# Mutating a minibinder against a YtkA-like protein

The target is a YtkA-like protein from Cocleimonas.

Target sequence: MYFSDLRTMIKSILIFGLLLYFQFLYANNTASWKKSQVSENEHYSVDLLCKHPPTLGGFLPCSLVLSDNSNPISNAIIKIEGGMPEHHHGLPTSPTISWDSEKKAYIIKGLKFSMPGAWQLKFLIEKTKKLPRDIVTINFVID

Starting binder sequence: QKLDPEELLTNGEYQRRFNRILDRIKRKYPDQYKARGLNRMSDQELFLDFVSFAENNPDYDSFDEAAEDFLKIMVQ

A model of the two together, with the target as the first chain:
Amino acid sequence: MYFSDLRTMIKSILIFGLLLYFQFLYANNTASWKKSQVSENEHYSVDLLCKHPPTLGGFLPCSLVLSDNSNPISNAIIKIEGGMPEHHHGLPTSPTISWDSEKKAYIIKGLKFSMPGAWQLKFLIEKTKKLPRDIVTINFVID
Amino acid sequence: QKLDPEELLTNGEYQRRFNRILDRIKRKYPDQYKARGLNRMSDQELFLDFVSFAENNPDYDSFDEAAEDFLKIMVQ
Repeated sequence: MYFSDLRTMIKSILIFGLLLYFQFLYANNTASWKKSQVSENEHYSVDLLCKHPPTLGGFLPCSLVLSDNSNPISNAIIKIEGGMPEHHHGLPTSPTISWDSEKKAYIIKGLKFSMPGAWQLKFLIEKTKKLPRDIVTINFVID
Repeated sequence: QKLDPEELLTNGEYQRRFNRILDRIKRKYPDQYKARGLNRMSDQELFLDFVSFAENNPDYDSFDEAAEDFLKIMVQ
């Protein structure tokens, strides 16, 4: 009885240690800025992962993971819009977003911000035969 | 085929190649080019923005593909 309990405890410690080590490795290799949000009609969950926090003037590399009840979605048609609610001001560019099968994420290209203040990004998930229309809004501030 | 930002900045042939693609975009989307204020930027300023875009999008295999995608993002 004691040896059985000890083996189970040792295995649990080793498994837990591997999970912590794995999470440490992923944290060192992941994006430095992440935002998660649920869509307005609650059809989708979105993780926005960017190389760095939003800054002025430079292009910001980002990817987006879209899911439904933890099931990844790869067949969505997504449009990206953005602006500053207080300034009636849009994005300075027209970013694109498309599925990348190697990265298993939607890749955002050409995302740039023009001034400090409060920003919104909106991801419009278009209606298809399989997918309902919805919108995800991500808010942030650029200092 | 990988686009090296240092090579893009130091070899003037890339600026000239970019400018040829830029001229095609100006002719194709003249109203949008003005509306985005791109006519107020120098060719060099716009090329430097392109180099930054290419640095942040390393998966492009072709200079022309990268430049055309960049310019469509800027113009649209």

All structures and outcomes here are computed predictions, and none has been checked by experiment.

## D49E

D49, on the binder's fourth helix, forms a salt bridge with the target's K112. Is lengthening it to glutamate an upgrade?

Prediction: Yes, an upgrade. E49 makes the same salt bridge, and its extra methylene may let the carboxylate meet the lysine at a more comfortable distance or angle. This variant becomes the parent, the design that new mutations are made on and compared with.

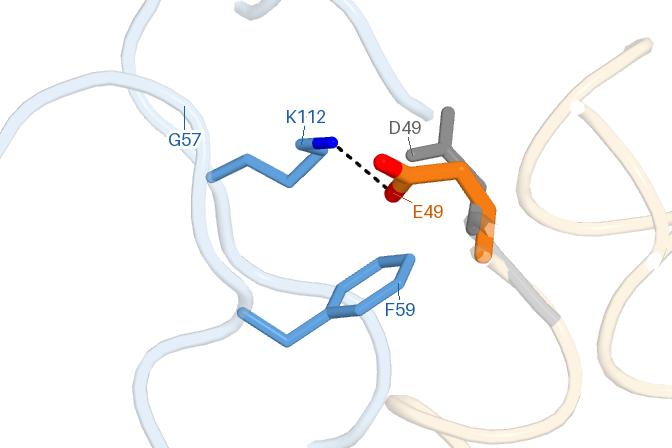
D49E, with the old side chain in gray, the new one in orange, and target residues G57, F59 and K112 in blue. The close-ups each come from a single predicted structure, whose polar contacts are dashed; the text goes by what most predictions agree on, which may be fewer bonds.

## E49N

E49N replaces the binder's acidic partner for target K112 with a shorter, neutral amide. Up, down, or flat: how does this affect binding?

Prediction: Down, by a lot. The binder no longer has a well-defined position on the target. Aspartate is about the size of asparagine and does form the salt bridge, so the missing charge is the likelier cause. The parent keeps E49.

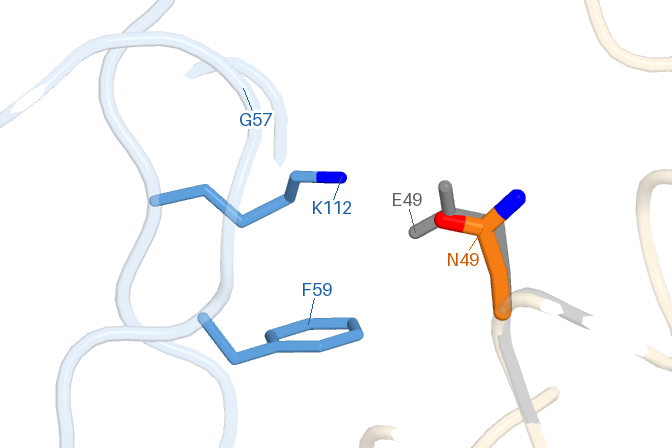
E49N laid onto the parent's pose, beside target G57, F59 and K112.

## I73V

I73, on the binder's fifth helix, rests against target T93, K109 and G110, while its backbone hydrogen bonds to that of target S94. Would trimming it to valine make the design bind any differently?

Prediction: Yes, more weakly. V73 keeps the backbone bond and still meets T93 and G110, but it loses K109. Elsewhere, binder F53 picks up target G110, and binder M74 leaves target F59. Valine probably fills this spot less completely, and I73 stays.

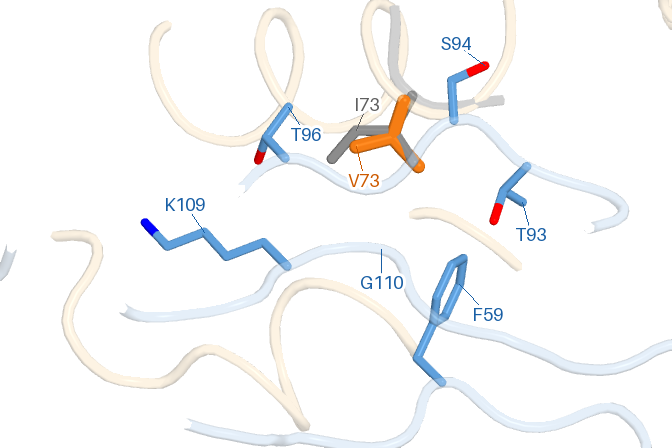
I73V among target residues F59, T93, S94, T96, K109 and G110.

## F53W

On the fourth helix, the binder's F53 lies against another aromatic residue, the target's F59. Is the larger ring system of tryptophan an upgrade?

Prediction: No, a large downgrade. No reliable arrangement of the complex emerges, so there are no new contacts to read. A plausible explanation is that the indole is too bulky for a space that suits a phenyl ring.

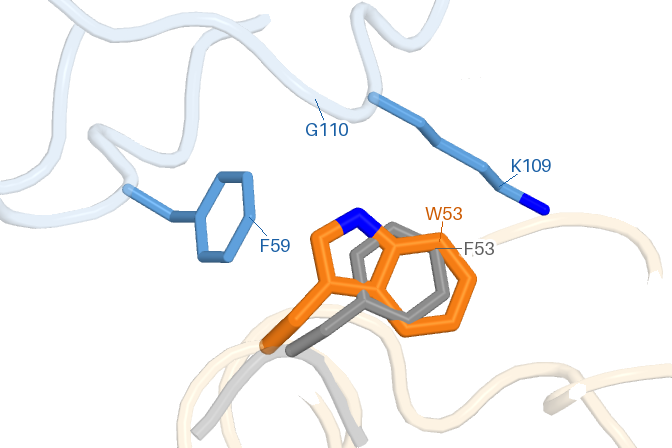
F53W overlaid on the parent's pose, with target F59, K109 and G110.

## R36K

From the binder's third helix, R36 hydrogen bonds to the target's S94 and to the backbone of its L91 and P92, and also leans on its T93. Does a swap to lysine send binding up, send it down, or leave it flat?

Prediction: Down. K36 only grazes target S94, and binder M74 loses its contact with target F59. The positive charge is unchanged, which suggests that this target loop needs arginine's guanidinium group and its ability to donate hydrogen bonds in several directions.

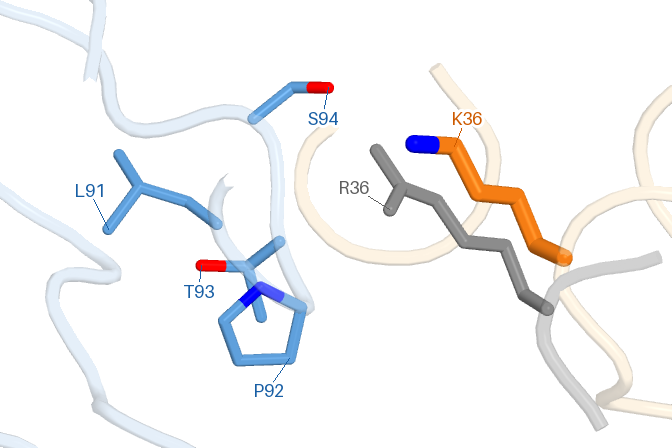
R36K next to the target's L91, P92, T93 and S94.

## I73Y

I73Y puts a large aromatic side chain where the binder's isoleucine nestles against target T93, K109 and G110. Would this variant bind any differently from the parent?

Prediction: Yes, far more weakly. Its placement on the target becomes uncertain. With the backbones close enough to hydrogen bond here, there may be no room for a tyrosine ring.

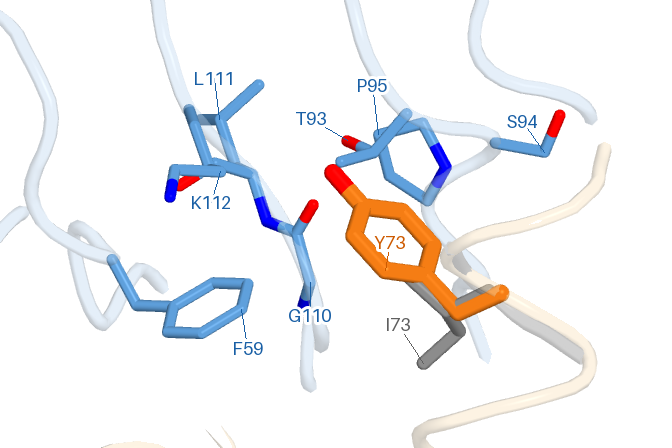
I73Y superimposed on the parent's pose, with target residues including F59, T93, S94 and G110.

## D59Q

The binder's D59 sits in a loop, forming a salt bridge with target K103 while lying close to the like charge of target D100. Is neutral glutamine an upgrade?

Prediction: No, a steep downgrade. The variant has no dependable docking position. Removing the charge should ease repulsion from D100, but it also gives up the bridge to K103, which appears to matter more.

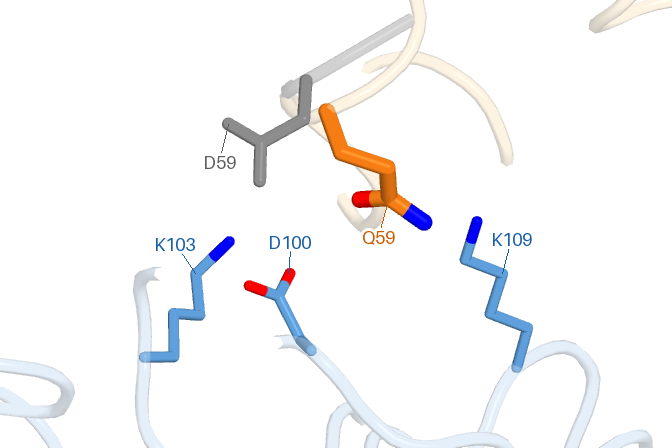
D59Q placed on the parent's pose, near target D100, K103 and K109.

## D59E

D59E keeps the binder's negative charge near target K103 and D100 but carries it on a longer side chain. Is the effect on binding up, down, or flat?

Prediction: Down. E59 loses the salt bridge to K103 and ends up near another acid, the target's E102. The same substitution helps at binder position 49, so the value of extra length seems to depend on where it delivers the charge. The parent keeps D59.

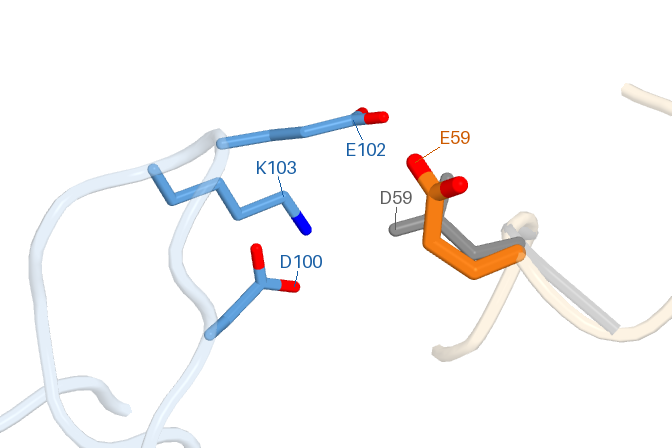
D59E with the target's D100, E102 and K103.

## I73T

Threonine branches like the binder's I73, but it offers target T93, K109 and G110 a smaller side chain bearing a hydroxyl. Would I73T change how the design binds?

Prediction: Yes, it binds much more weakly. The modelled complex is too uncertain to assign contacts. Threonine is close to valine in size yet fares worse, hinting that a polar group in this packed spot adds to the cost of lost bulk.

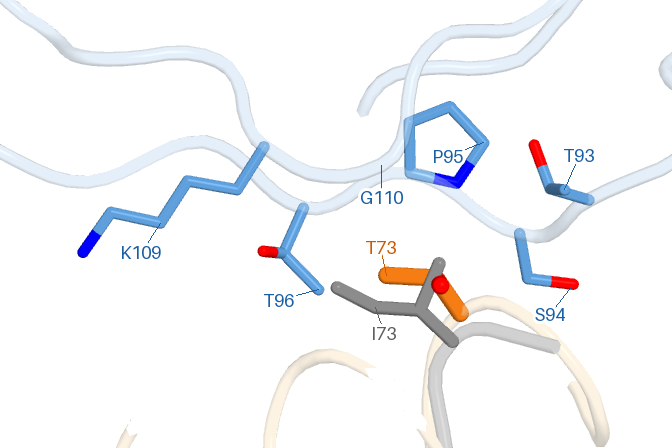
I73T alongside target T93, S94, P95, T96, K109 and G110.

## F53L

F53L keeps a hydrophobic binder residue opposite the target's F59 but removes the aromatic ring that touches it. Is that an upgrade?

Prediction: No, a major downgrade. The binder finds no convincing seat on the target. Taken with the tryptophan result, this suggests that hydrophobicity alone is not enough, and that the site favors phenylalanine's particular size and flat shape.

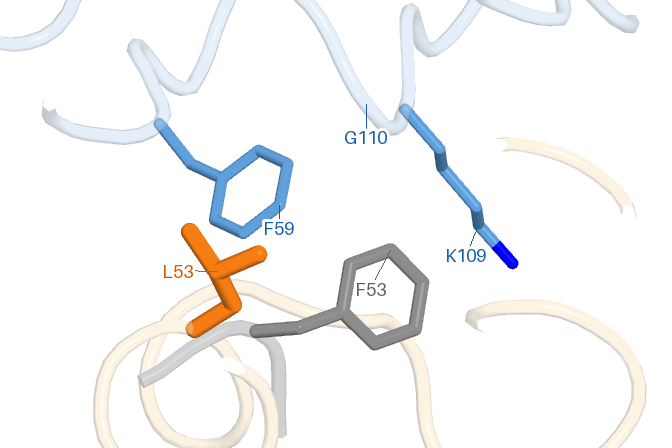
F53L set onto the parent's pose, facing target F59, K109 and G110.

## R36S

R36S leaves a short hydroxyl side chain in place of the binder arginine that engages the target loop from L91 to S94. Up, down, or flat for binding?

Prediction: Sharply down. How the two proteins fit together is no longer clear. Serine is presumably too short to reach the loop, and it lacks even the charge that lysine retains, which would fit its larger penalty.

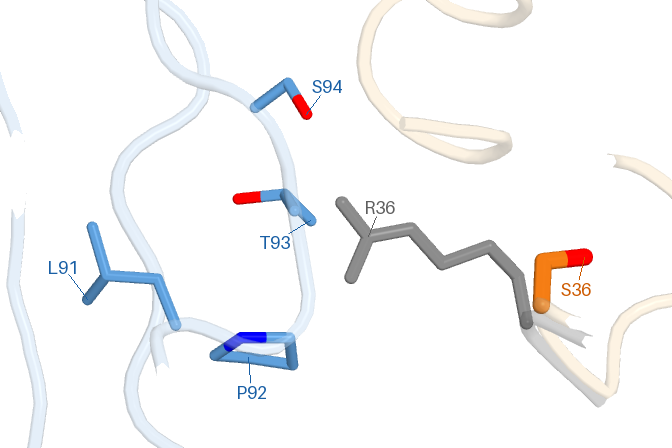
R36S laid over the parent's pose, by target L91, P92, T93 and S94.

## I73H

I73H swaps the binder's hydrocarbon contact with target T93, K109 and G110 for a polar ring. Would binding differ from the parent's?

Prediction: Yes, it is far weaker. No trustworthy bound structure results. Histidine probably mismatches the site in both shape and polarity. Isoleucine, which outperforms valine, tyrosine and threonine as well, remains in the parent.

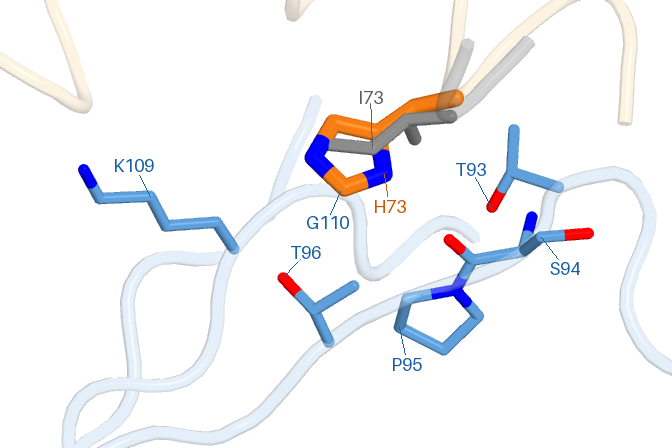
I73H with target residues T93, S94, P95, T96, K109 and G110.

## E49R

The binder's E49 pairs with target K112, and E49R reverses its charge. Is arginine an upgrade here?

Prediction: No, a severe downgrade. The binder's position is left unresolved. Arginine would put a positive charge opposite the lysine, likely turning attraction into repulsion. Along with E49N, this points to a need for an acid at this position.

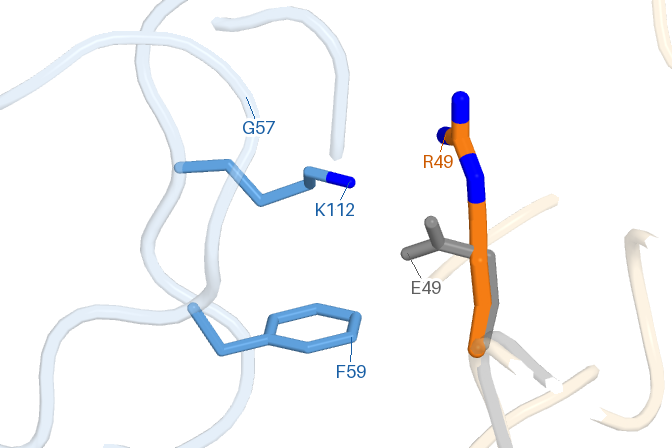
E49R mapped onto the parent's pose, near target G57, F59 and K112.

## S52E

S52, on the binder's fourth helix, makes only glancing contact with target F59. With glutamate in its place, is binding up, down, or flat?

Prediction: Up. E52 hydrogen bonds to the backbone of target F59 and also packs against that residue. Both parts of the side chain seem useful, with the carboxylate accepting a bond from the backbone amide and the methylenes supplying reach and contact surface. The new parent is D49E+S52E.

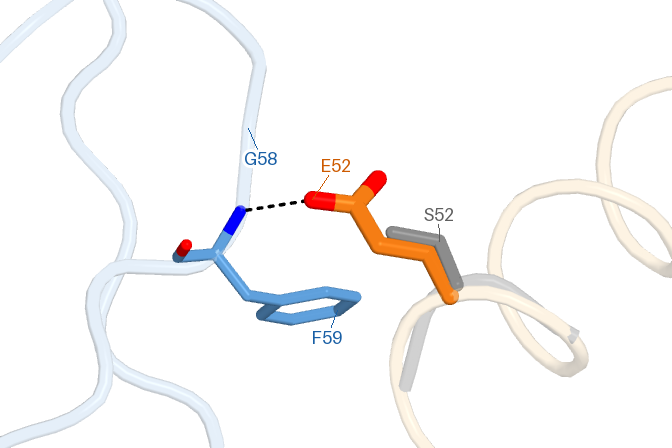
S52E beside the target's G58 and F59.

## E52R

The binder's new E52 both touches target F59 and bonds to its backbone. Would arginine, also long but oppositely charged, make the design bind any differently?

Prediction: Yes, more weakly. R52 merely brushes F59, and the hydrogen bond is gone. Arginine's side chain donates hydrogen bonds, whereas a backbone amide needs an acceptor, so length alone is apparently insufficient. E52 is kept.

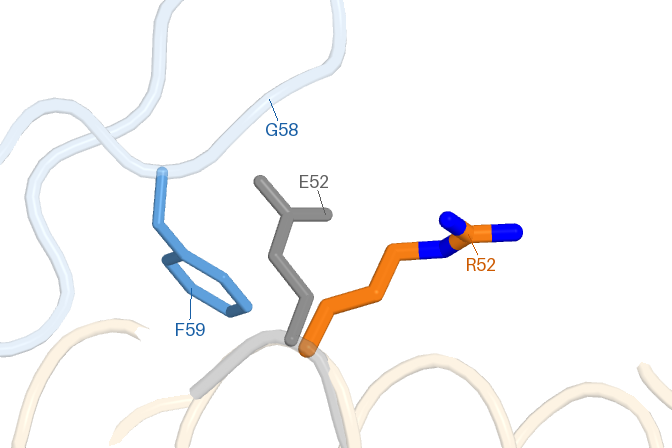
E52R with target residues G58 and F59.

## N56V

N56, on the binder's fourth helix, sits against the target's P61. Is replacing this polar residue with valine an upgrade?

Prediction: Yes, an upgrade. V56 touches the same proline, so the contacts alone do not explain the gain. Proline's ring is nonpolar, and valine may simply match it better than an amide that prefers water. The parent is now D49E+S52E+N56V.

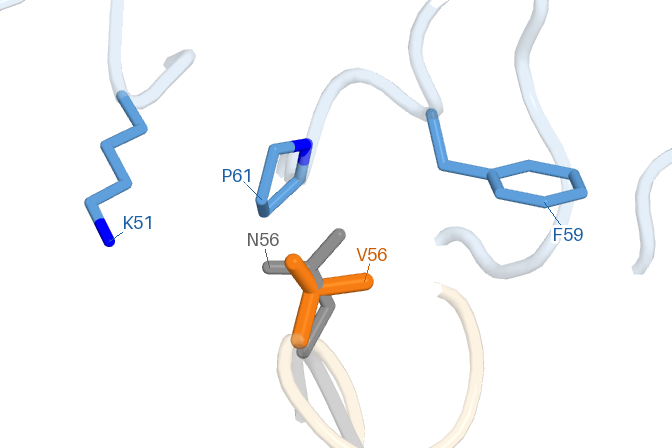
N56V near the target's K51, F59 and P61.

## N57D

The binder's loop residue N57 lies against target K109, and N57D gives it a negative charge with little change in shape. Up, down, or flat: what happens to binding?

Prediction: Far down. D57 still touches K109 but forms no salt bridge with it. Binder F53 trades its contact with target K109 for one with G110, and binder I73 loses target T96. These shifts may contribute, though they do not clearly account for so large a drop. N57 stays.

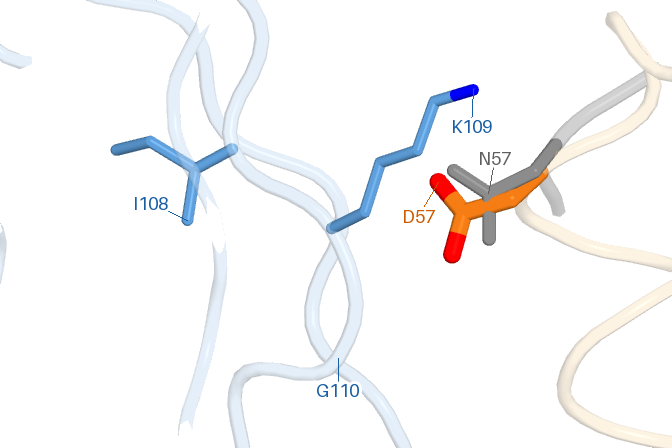
N57D next to target I108, K109 and G110.

## F53L on the updated parent

In D49E+S52E+N56V, the binder's F53 contacts both F59 and K109 of the target. Would leucine in this setting leave the design binding any differently from its parent?

Prediction: Yes, much more weakly. Once again, the binder cannot be placed with any certainty. The gains at nearby positions 52 and 56 apparently cannot make up for losing the phenyl ring.

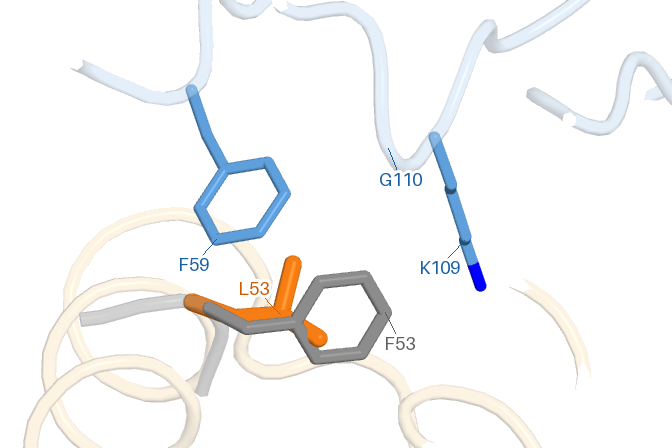
F53L laid onto the updated parent's pose, with target F59, K109 and G110.

## D59F

D59F puts a hydrophobic ring in place of the binder aspartate that pairs with target K103 and sits near target D100. Is it an upgrade?

Prediction: No, a large downgrade. The new phenylalanine makes no consistent contact with the target. As with glutamine, losing the charge is the likely problem, and this charged patch offers a ring little in return. The mutation is not carried forward.

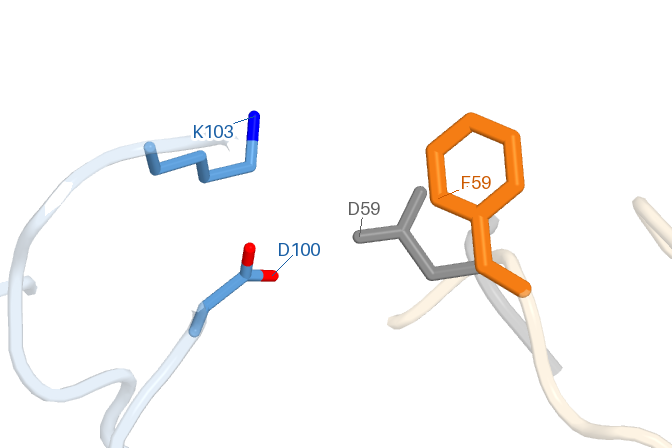
D59F beside the target's D100 and K103.

## The final design: D49E+S52E+N56V

The best design overall is D49E+S52E+N56V. It is predicted to bind far better than the starting design, and its interface is modelled with confidence. All three mutations lie on the binder's fourth helix, and each improves the prediction when added to its own parent.

Final binder sequence: QKLDPEELLTNGEYQRRFNRILDRIKRKYPDQYKARGLNRMSDQELFLEFVEFAEVNPDYDSFDEAAEDFLKIMVQ

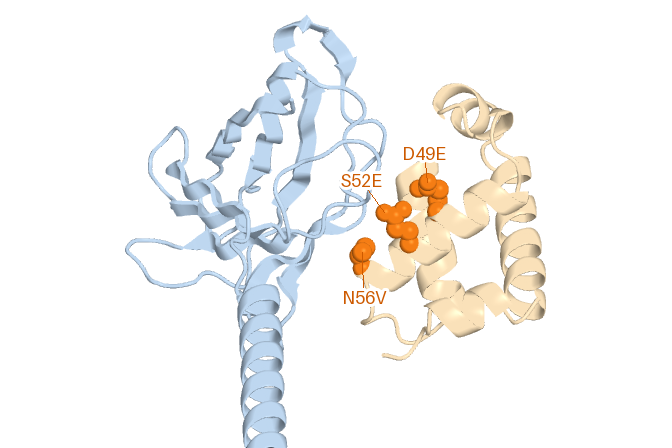
The whole final complex, with the target in pale blue, the binder in pale orange, and the side chains changed by D49E+S52E+N56V as orange spheres.

## What this target wants from a binder

The predictions favor closely fitted hydrophobic side chains. The binder's F53, F70 and M74 gather on target F59, while its I73 fits against target T93, T96, K109 and G110. Position 53 does best with phenylalanine and position 73 with isoleucine, as every smaller, larger or more polar replacement tried falls short. At binder position 56, nonpolar valine is preferred over asparagine against target P61.

They also favor hydrogen bonds to the backbone of the target's loops. That means arginine at binder position 36, reaching target L91 and P92, and glutamate at position 52, reaching target F59. The backbones of binder I73 and Q76 bond to target S94, and binder Y60 bonds to target K109. The roles of Y60, F70, M74 and Q76 rest on modelled contacts alone, since no variant changes them.

Finally, the predictions favor precisely placed acids on the binder: glutamate at 49 for target K112, and the shorter aspartate at 59 for target K103. They argue against neutralizing either acid, putting arginine at 49 or 52, or treating lysine as a substitute for R36. They also favor keeping binder N57 over aspartate, even with target K109 beside it, a reminder that a nearby lysine does not guarantee a salt bridge.